The target is a Rieske domain-containing protein from Komagataeibacter, possibly one domain of it.

Target sequence: MQSMKQVPSGSRALCTLEAAREAPQRVLCDGRALVVWMVEEDRPGVIDDRCPHGNARLSAGYVLYGRIVCPLHMWTFGPDGCAQAPGGRTEAAGPAPRAYECWVSGGQVWARV

Starting minibinder: SRREREMEKLARQAAEKYKGYSMEEYMEKMSDMIEAFSDLLSDDEKTKLRDLFAKNFLKAKKR

Predicted starting complex, target first:
Amino acid sequence: MQSMKQVPSGSRALCTLEAAREAPQRVLCDGRALVVWMVEEDRPGVIDDRCPHGNARLSAGYVLYGRIVCPLHMWTFGPDGCAQAPGGRTEAAGPAPRAYECWVSGGQVWARV
Amino acid sequence: SRREREMEKLARQAAEKYKGYSMEEYMEKMSDMIEAFSDLLSDDEKTKLRDLFAKNFLKAKKR
Repeated sequence: MQSMKQVPSGSRALCTLEAAREAPQRVLCDGRALVVWMVEEDRPGVIDDRCPHGNARLSAGYVLYGRIVCPLHMWTFGPDGCAQAPGGRTEAAGPAPRAYECWVSGGQVWARV
Repeated sequence: SRREREMEKLARQAAEKYKGYSMEEYMEKMSDMIEAFSDLLSDDEKTKLRDLFAKNFLKAKKR
């Protein structure tokens, strides 16, 4: 349990900014797995760490220009959880991963989980 | 530039992860990745990224 004096109410520090800049980070929060990456230099993305198309972890994927790609079926996801199938096609893959309000503060990526 | 650095980072990461593949299997998978990001890439950037994938793969094979 983190101290209330150092953590804004309703928010969680997930990982360091430097870690998120290097590669997607998998973070467990209240039993939910989240993936954290950087959309822009100081703008993070946080969504559920599960590709809805299959059972892959998005955190095992790659990031280019703010989108994260699922390493199994090459679906890409933006910070809003919107999915795009390989080849630019829009196809239903199941419910989109949930997206979380997130921000950078004190060298860490925070989210309202 | 920042965009070029991001492409280079992706190419290094992919080359390392898939260095057990044949060149043919690897370049097929990288073509799928380029298509996955196609709405974010100019034609020039697609060409550059493809070249970076090949270049970094050959470097990773040497190690």

Every structure and binding outcome here was computed rather than measured.

## Variant 1

Lys9Tyr + Tyr18Val changed the binder's first helix. Lys9 had hydrogen-bonded to the backbone of target Arg21 and Glu22, and Tyr18 had rested against target Tyr62. The predicted effect on binding was unfavorable, so the starting design remained the current lead. No reliable binding pose emerged. Losing the lysine's hydrogen bonds may have mattered, though neither change was tested alone.

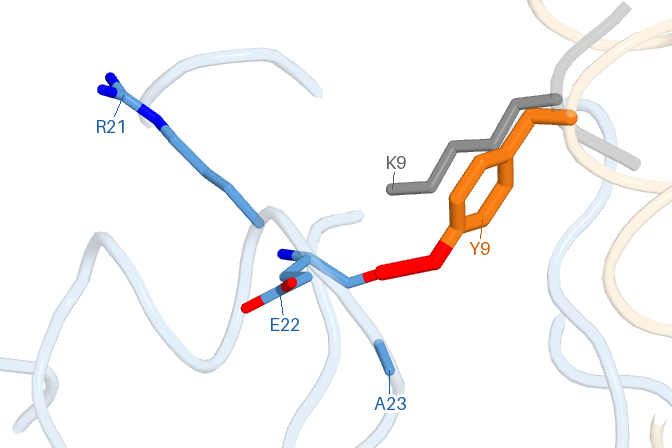
Lys9Tyr, with the old side chain gray, the new one orange, and target Arg21, Glu22 and Ala23 blue. Only one of the repeated predictions is pictured each time, with dashes for its possible hydrogen bonds; some don't hold up in repeat predictions, and the text doesn't count them.

## Variant 2

Leu10Phe + Phe37Leu exchanged two hydrophobic side chains. Leu10, in the first helix, had touched target Tyr62 and Leu64; Phe37, in the second, had touched target Leu64, Arg67, Val69 and Thr76. The variant was predicted to grip more tightly and became the current lead.

Phe10 kept both partners, while Leu37 touched only Val69. Binder Ala36 and Asp39 gained hydrogen bonds to target Gly87 and Gln84, respectively, although some contacts with target Tyr65 and Met74 disappeared. Moving the aromatic bulk may have let the second helix settle differently.

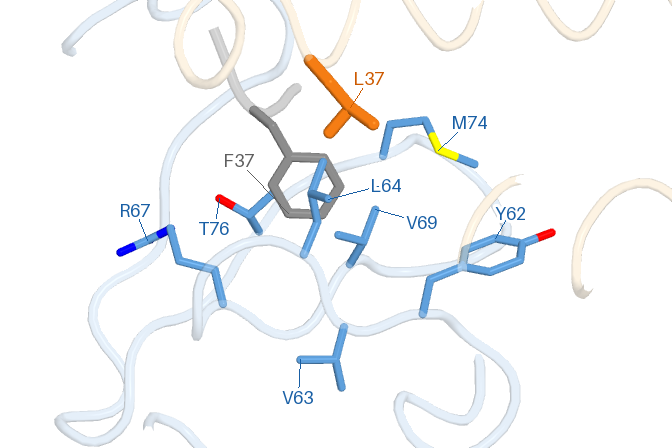
Phe37Leu beside target Leu64, Arg67, Val69 and Thr76.

## Variant 3

Lys17Arg + Leu40Val replaced a lysine that bonded to the backbone of target Ala60 and lay against Tyr62, and a leucine that touched target Arg67. Modelling suggested a far weaker binder than the current lead, with no dependable pose. Even these conservative changes alter reach and shape, which may have spoiled the fit.

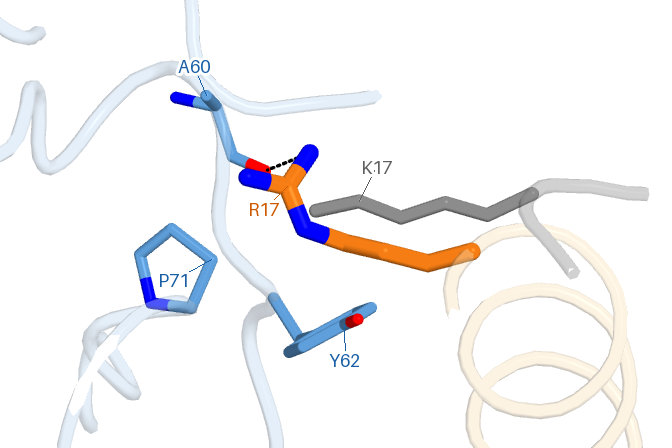
Lys17Arg near target Ala60, Tyr62 and Pro71.

## Variant 4

Lys9Gln + Ala36Ile altered two contacts with the target's backbone. Lys9 had bonded to target Arg21 and Glu22, while Ala36 had touched target Met74 and paired its backbone with Gly87. The combination appeared highly detrimental to predicted binding. The binder could not be placed with confidence; perhaps isoleucine crowded the close backbone approach, or glutamine substituted poorly for lysine.

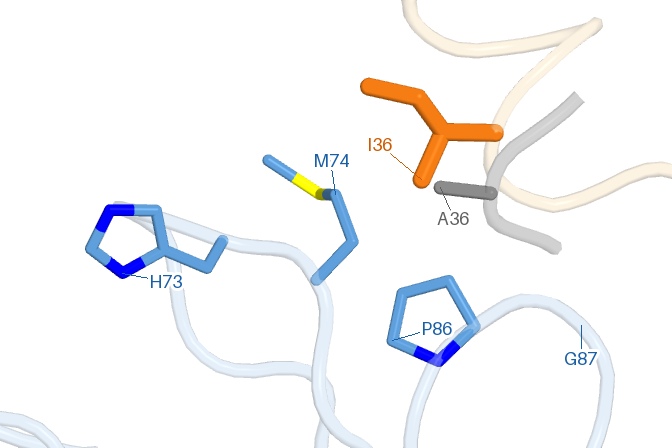
Ala36Ile near target Met74, Pro86 and Gly87.

## Variant 5

Glu6Met + Lys9Leu + Leu37Val + Leu40Phe spanned two helices. Glu6 had bonded to the target backbone at Tyr65, and Lys9 at Arg21 and Glu22; the leucines had touched target Val69 and Arg67. The variant was dropped, as it was predicted to bind far worse. Without a trustworthy pose the cause was unclear, although neither Met6 nor Leu9 could reproduce the old side-chain hydrogen bonds.

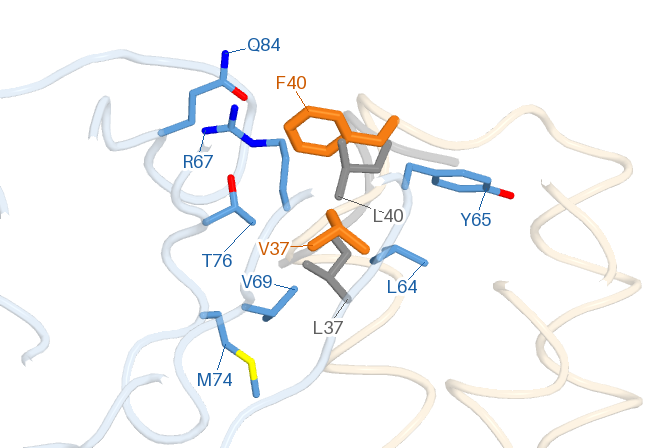
Leu40Phe and Leu37Val near target Tyr65, Arg67 and Val69.

## Variant 6

Next came Glu6Ala + Met7Gln + Asp39Gly + Arg50Lys. Glu6 had bonded to target Tyr65, which Met7 only grazed. Asp39 had bonded to target Gln84 and touched Gly88, and Arg50 had no lasting contact. The computed effect on binding was about neutral, and the current lead stayed. Ala6 still touched Tyr65 and Gln7 hydrogen-bonded to it, possibly offsetting the bonds lost with the two acidic residues.

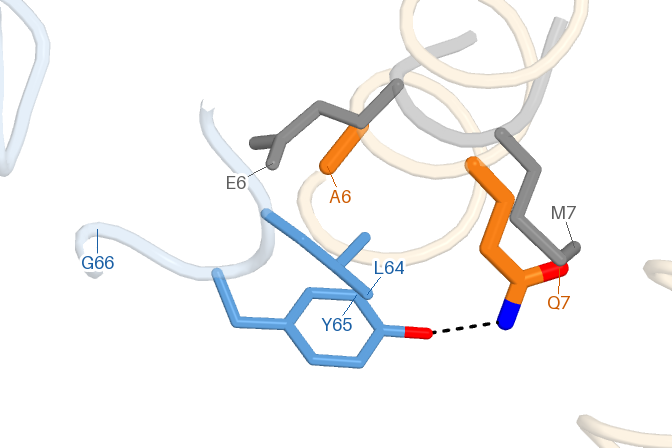
Glu6Ala and Met7Gln beside target Leu64, Tyr65 and Gly66.

## Variant 7

Gln13Arg replaced a first-helix residue lying against target Tyr62. With this change the binder was expected to hold the target more tightly, and it became the current lead.

Arg13 kept that packing and added hydrogen bonds to the backbone of target Ser59 and Gly61. Arginine's long side chain ends in several donors suited to backbone carbonyls. That gain probably outweighed the bonds lost from binder Lys9 to target Glu22 and from binder Lys17 to target Ala60.

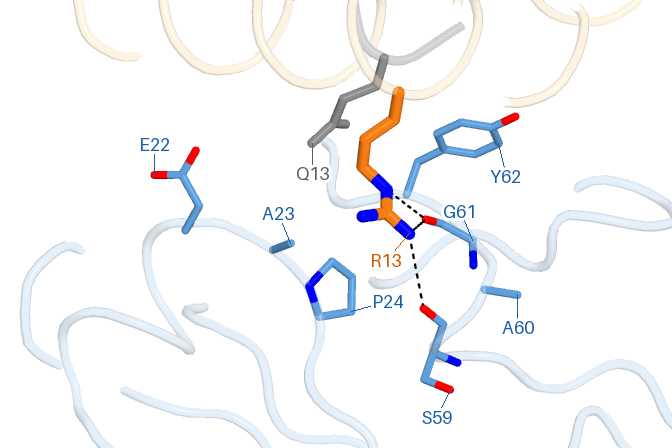
Gln13Arg near target Ser59, Gly61 and Tyr62.

## Variant 8

Glu6Ala + Ser22Thr + Asp39Gly repeated two earlier changes. Glu6 had still bonded to target Tyr65, but Asp39 now only brushed target Gln84 and Gly87; Ser22, in a loop, had no regular partner. The set appeared beneficial to predicted binding and became the current lead. Ala6 kept its packing on Tyr65, while Thr22 and Gly39 made no stable contact. Asp39 may have become cheaper to lose, but the contacts did not explain the gain.

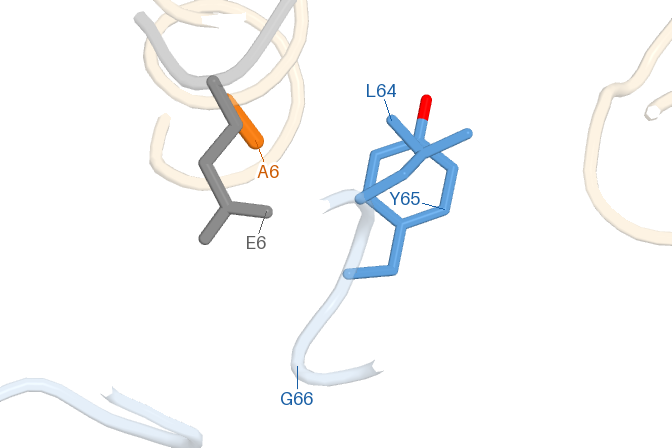
Glu6Ala beside target Leu64, Tyr65 and Gly66.

## Variant 9

In Phe10Ile + Ile34Val + Glu35Asp + Lys62Leu, only binder Phe10 had been firmly engaged, against target Tyr62 and Leu64; Glu35 had grazed target Gly87. Calculations pointed to much weaker binding than the current lead's. Ile10 touched only Tyr62, although binder Leu37 picked up Leu64. The smaller side chain probably failed to span the patch, but the other changes could have contributed.

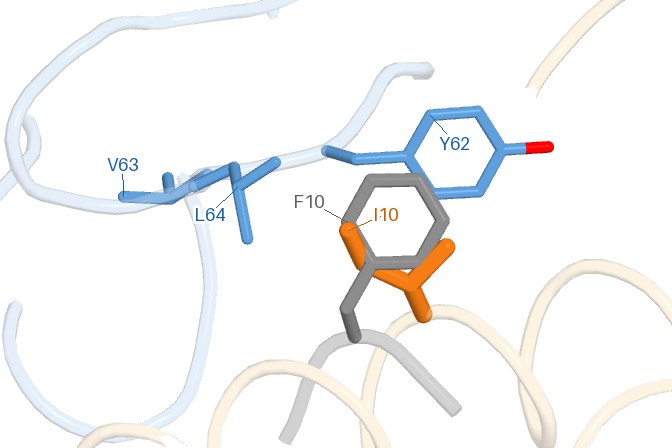
Phe10Ile beside target Tyr62, Val63 and Leu64.

## Variant 10

Phe10Leu + Arg13Gln + Leu37Phe restored three starting residues. Phe10 had covered target Tyr62 and Leu64, Arg13 had bonded to target Ser59 and Gly61, and Leu37 had touched target Val69. This variant was discarded, with far worse predicted binding. It gave no convincing pose, plausibly because it undid two earlier gains together.

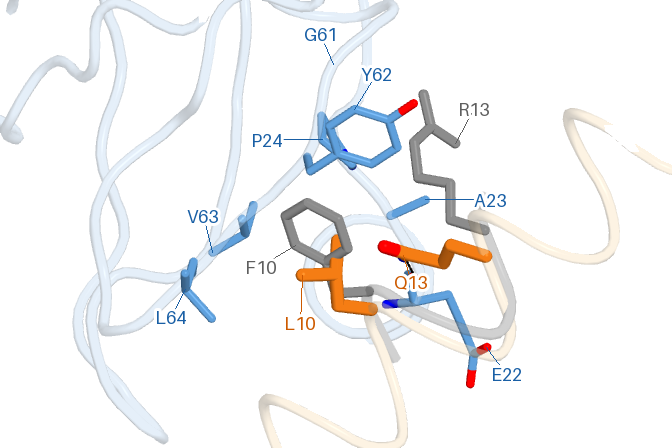
Arg13Gln and Phe10Leu near target Gly61, Tyr62 and Leu64.

## Variant 11

Ala6Glu + Phe10Leu + Met23Leu + Leu37Phe left Arg13 in place. Ala6 had touched target Tyr65, Phe10 target Tyr62 and Leu64, and Leu37 target Val69; Met23 had no persistent contact. The modelled effect on binding was strongly unfavorable. Yet Glu6 regained its hydrogen bond, Leu10 kept both partners, and Phe37 added target Leu64 and Thr76. These contacts did not account for the loss: touching more residues need not mean fitting better.

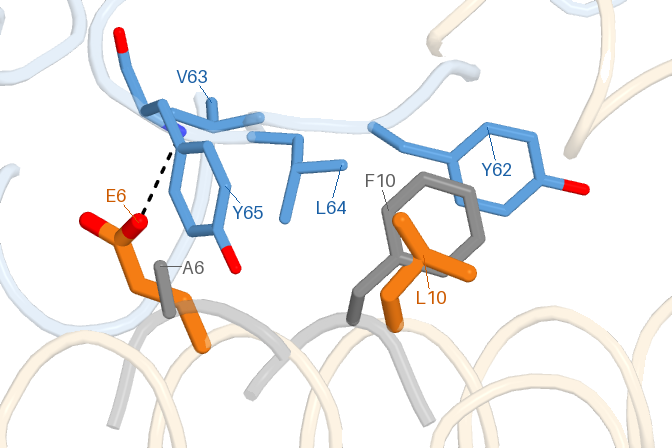
Phe10Leu and Ala6Glu beside target Tyr62, Leu64 and Tyr65.

## Variant 12

Glu8Lys reversed the charge of a first-helix residue with no sustained target contact. The binder was predicted to grip about as tightly as the current lead, and the change was not kept. Lys8 also found no partner, which probably explained the indifference.

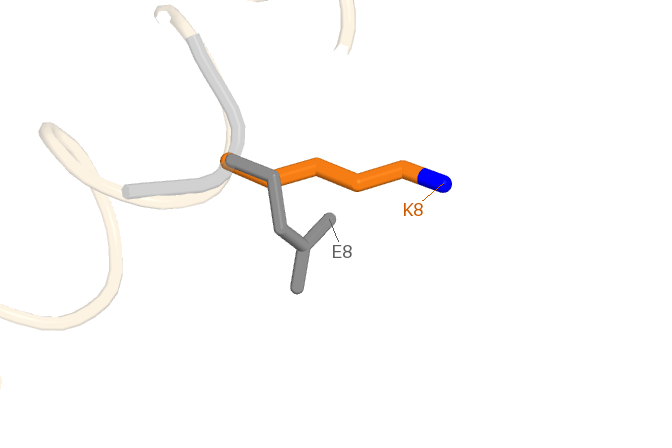
Glu8Lys, with no target residue close enough to be drawn.

## Variant 13

Ala14Trp + Lys17Met enlarged a residue that grazed target Tyr62 and replaced the lysine that touched the same ring and was again bonded to target Ala60. The pair appeared severely detrimental to computed binding. No reliable pose was found. Tryptophan may have been too bulky, and methionine's side chain cannot donate the hydrogen bond.

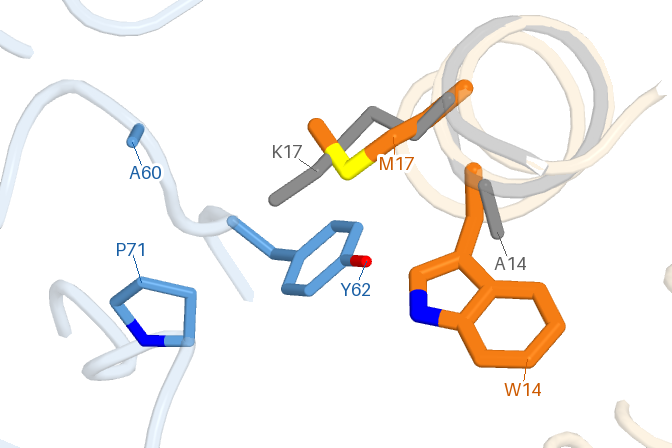
Lys17Met and Ala14Trp, laid onto the earlier design's pose, near target Ala60, Tyr62 and Pro71.

## Variant 14

Met7Gln + Tyr18His + Asn56Glu + Arg63Gln followed. Met7 had rested on target Tyr65 and Tyr18 had skimmed target Tyr62, while binder Asn56 and Arg63 had no steady partners. This variant was kept as the current lead, with better predicted binding.

Gln7 retained the packing and added a hydrogen bond to Tyr65; the other three gained no contacts. An amide suits tyrosine's partly polar character, but Met7Gln had also been part of neutral variant 6, so it could not take sole credit.

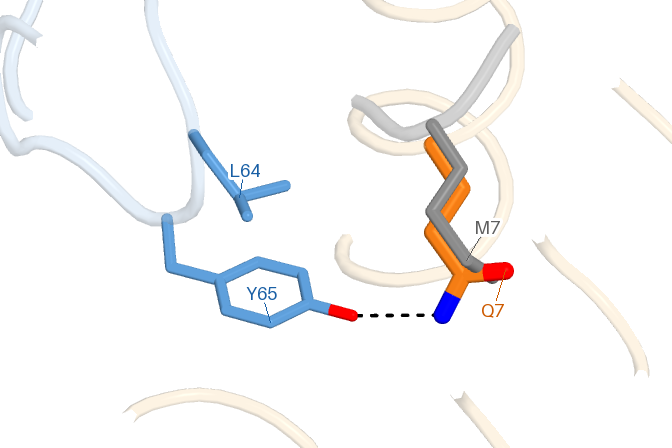
Met7Gln beside target Leu64 and Tyr65.

## Variant 15

Arg3Phe + Phe10Trp + Ala36Leu + Leu41Gly changed four interface residues. Arg3 and Leu41 had touched target Tyr65, Phe10 target Tyr62 and Leu64, and Ala36 target Met74 and Gly87. The prediction suggested far lower affinity than the current lead's. The binder shifted: Trp10 met target Val63, Leu36 only grazed target Ala85, and binder positions 3, 6, 7 and 41 all left Tyr65. Added bulk may have pushed the helices out of register.

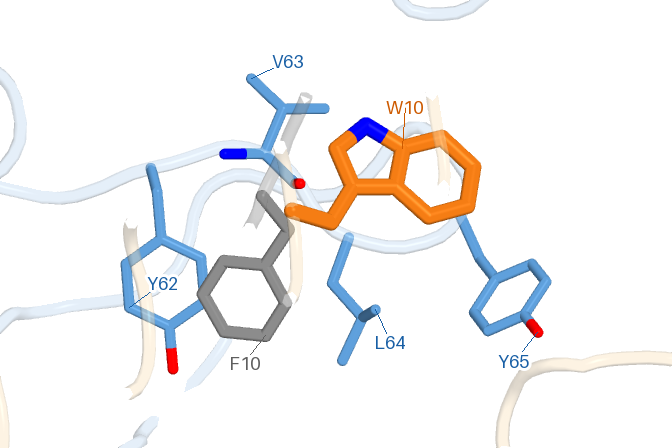
Phe10Trp near target Tyr62, Val63, Leu64 and Tyr65.

## Variant 16

Ala6Thr + Arg13Met + Ala14Val + Glu45Asp involved both contacted target tyrosines. Ala6 had touched target Tyr65, and Glu45 had hydrogen-bonded to it. Arg13 had bonded to target Ser59 and Gly61 and lain against Pro24 and Tyr62, which binder Ala14 brushed. The expected effect on binding was very unfavorable. The pose moved, and of the new residues only Met13 held a contact, with Tyr62. Losing arginine's donors and glutamate's reach was a plausible cause.

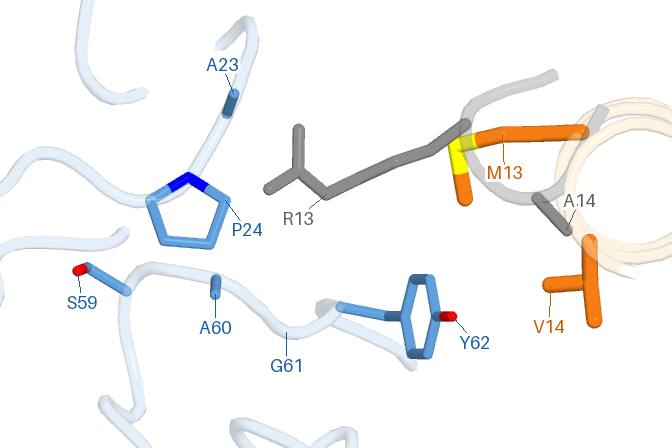
Arg13Met and Ala14Val near target Pro24, Ser59, Gly61 and Tyr62.

## Variant 17

Arg3Phe + Ala6Phe + Met33Ile + Ala36Leu replaced two residues against target Tyr65 and two against target Met74. Met33 had also touched target Tyr62, and Ala36 had bonded to target Gly87. The binder was predicted to grip far more loosely than the current lead. Its placement was uncertain, but enlarging two closely packed alanines may have caused crowding.

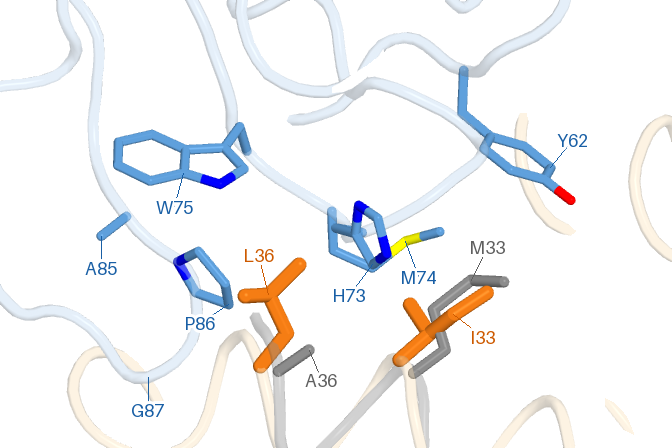
Ala36Leu and Met33Ile, laid onto the earlier design's pose, near target Tyr62, Met74 and Gly87.

## What the predictions favor

Variant 14 was the best overall, with a confidently modelled interface and far better predicted binding than the start. It carried the changes from variants 2, 7, 8 and 14.

Final sequence: SRRERAQEKFARRAAEKHKGYTMEEYMEKMSDMIEALSGLLSDDEKTKLRDLFAKEFLKAKKQ

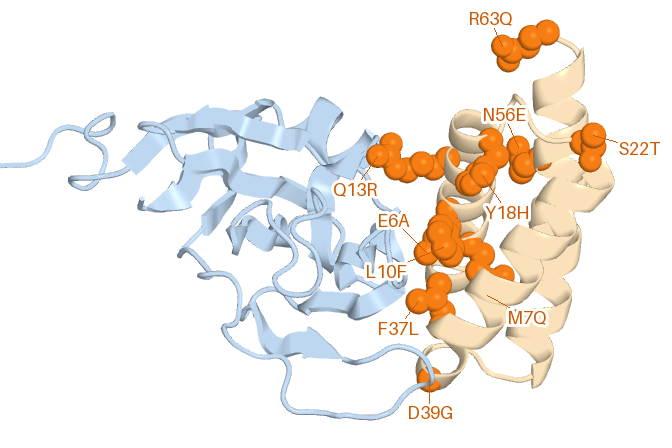
The final complex, with the target pale blue, the binder pale orange and side chains that differ from the start as orange spheres.

The predictions favored phenylalanine at binder position 10, across target Tyr62 and Leu64, together with leucine at 37, although Leu37 was not a steady contact in the final model. They also favored long hydrogen-bond donors reaching the target's backbone: Lys9, Lys17 and especially Arg13, the only gain traced to a single change.

Around target Tyr65, the preferred design combined packing from binder Arg3, Ala6 and Leu41 with hydrogen bonds from Gln7 and Glu45. On the second helix, hydrophobic Met33 bridged target Tyr62 and Met74, Leu40 lay against target Arg67, and small Ala36 sat close enough to pair backbones with target Gly87.

The predictions argued against extra bulk at binder positions 6, 14 and 36, and against replacing Lys9, Phe10, Arg13 or Lys17. Those warnings came from combined changes, so each remains an inference.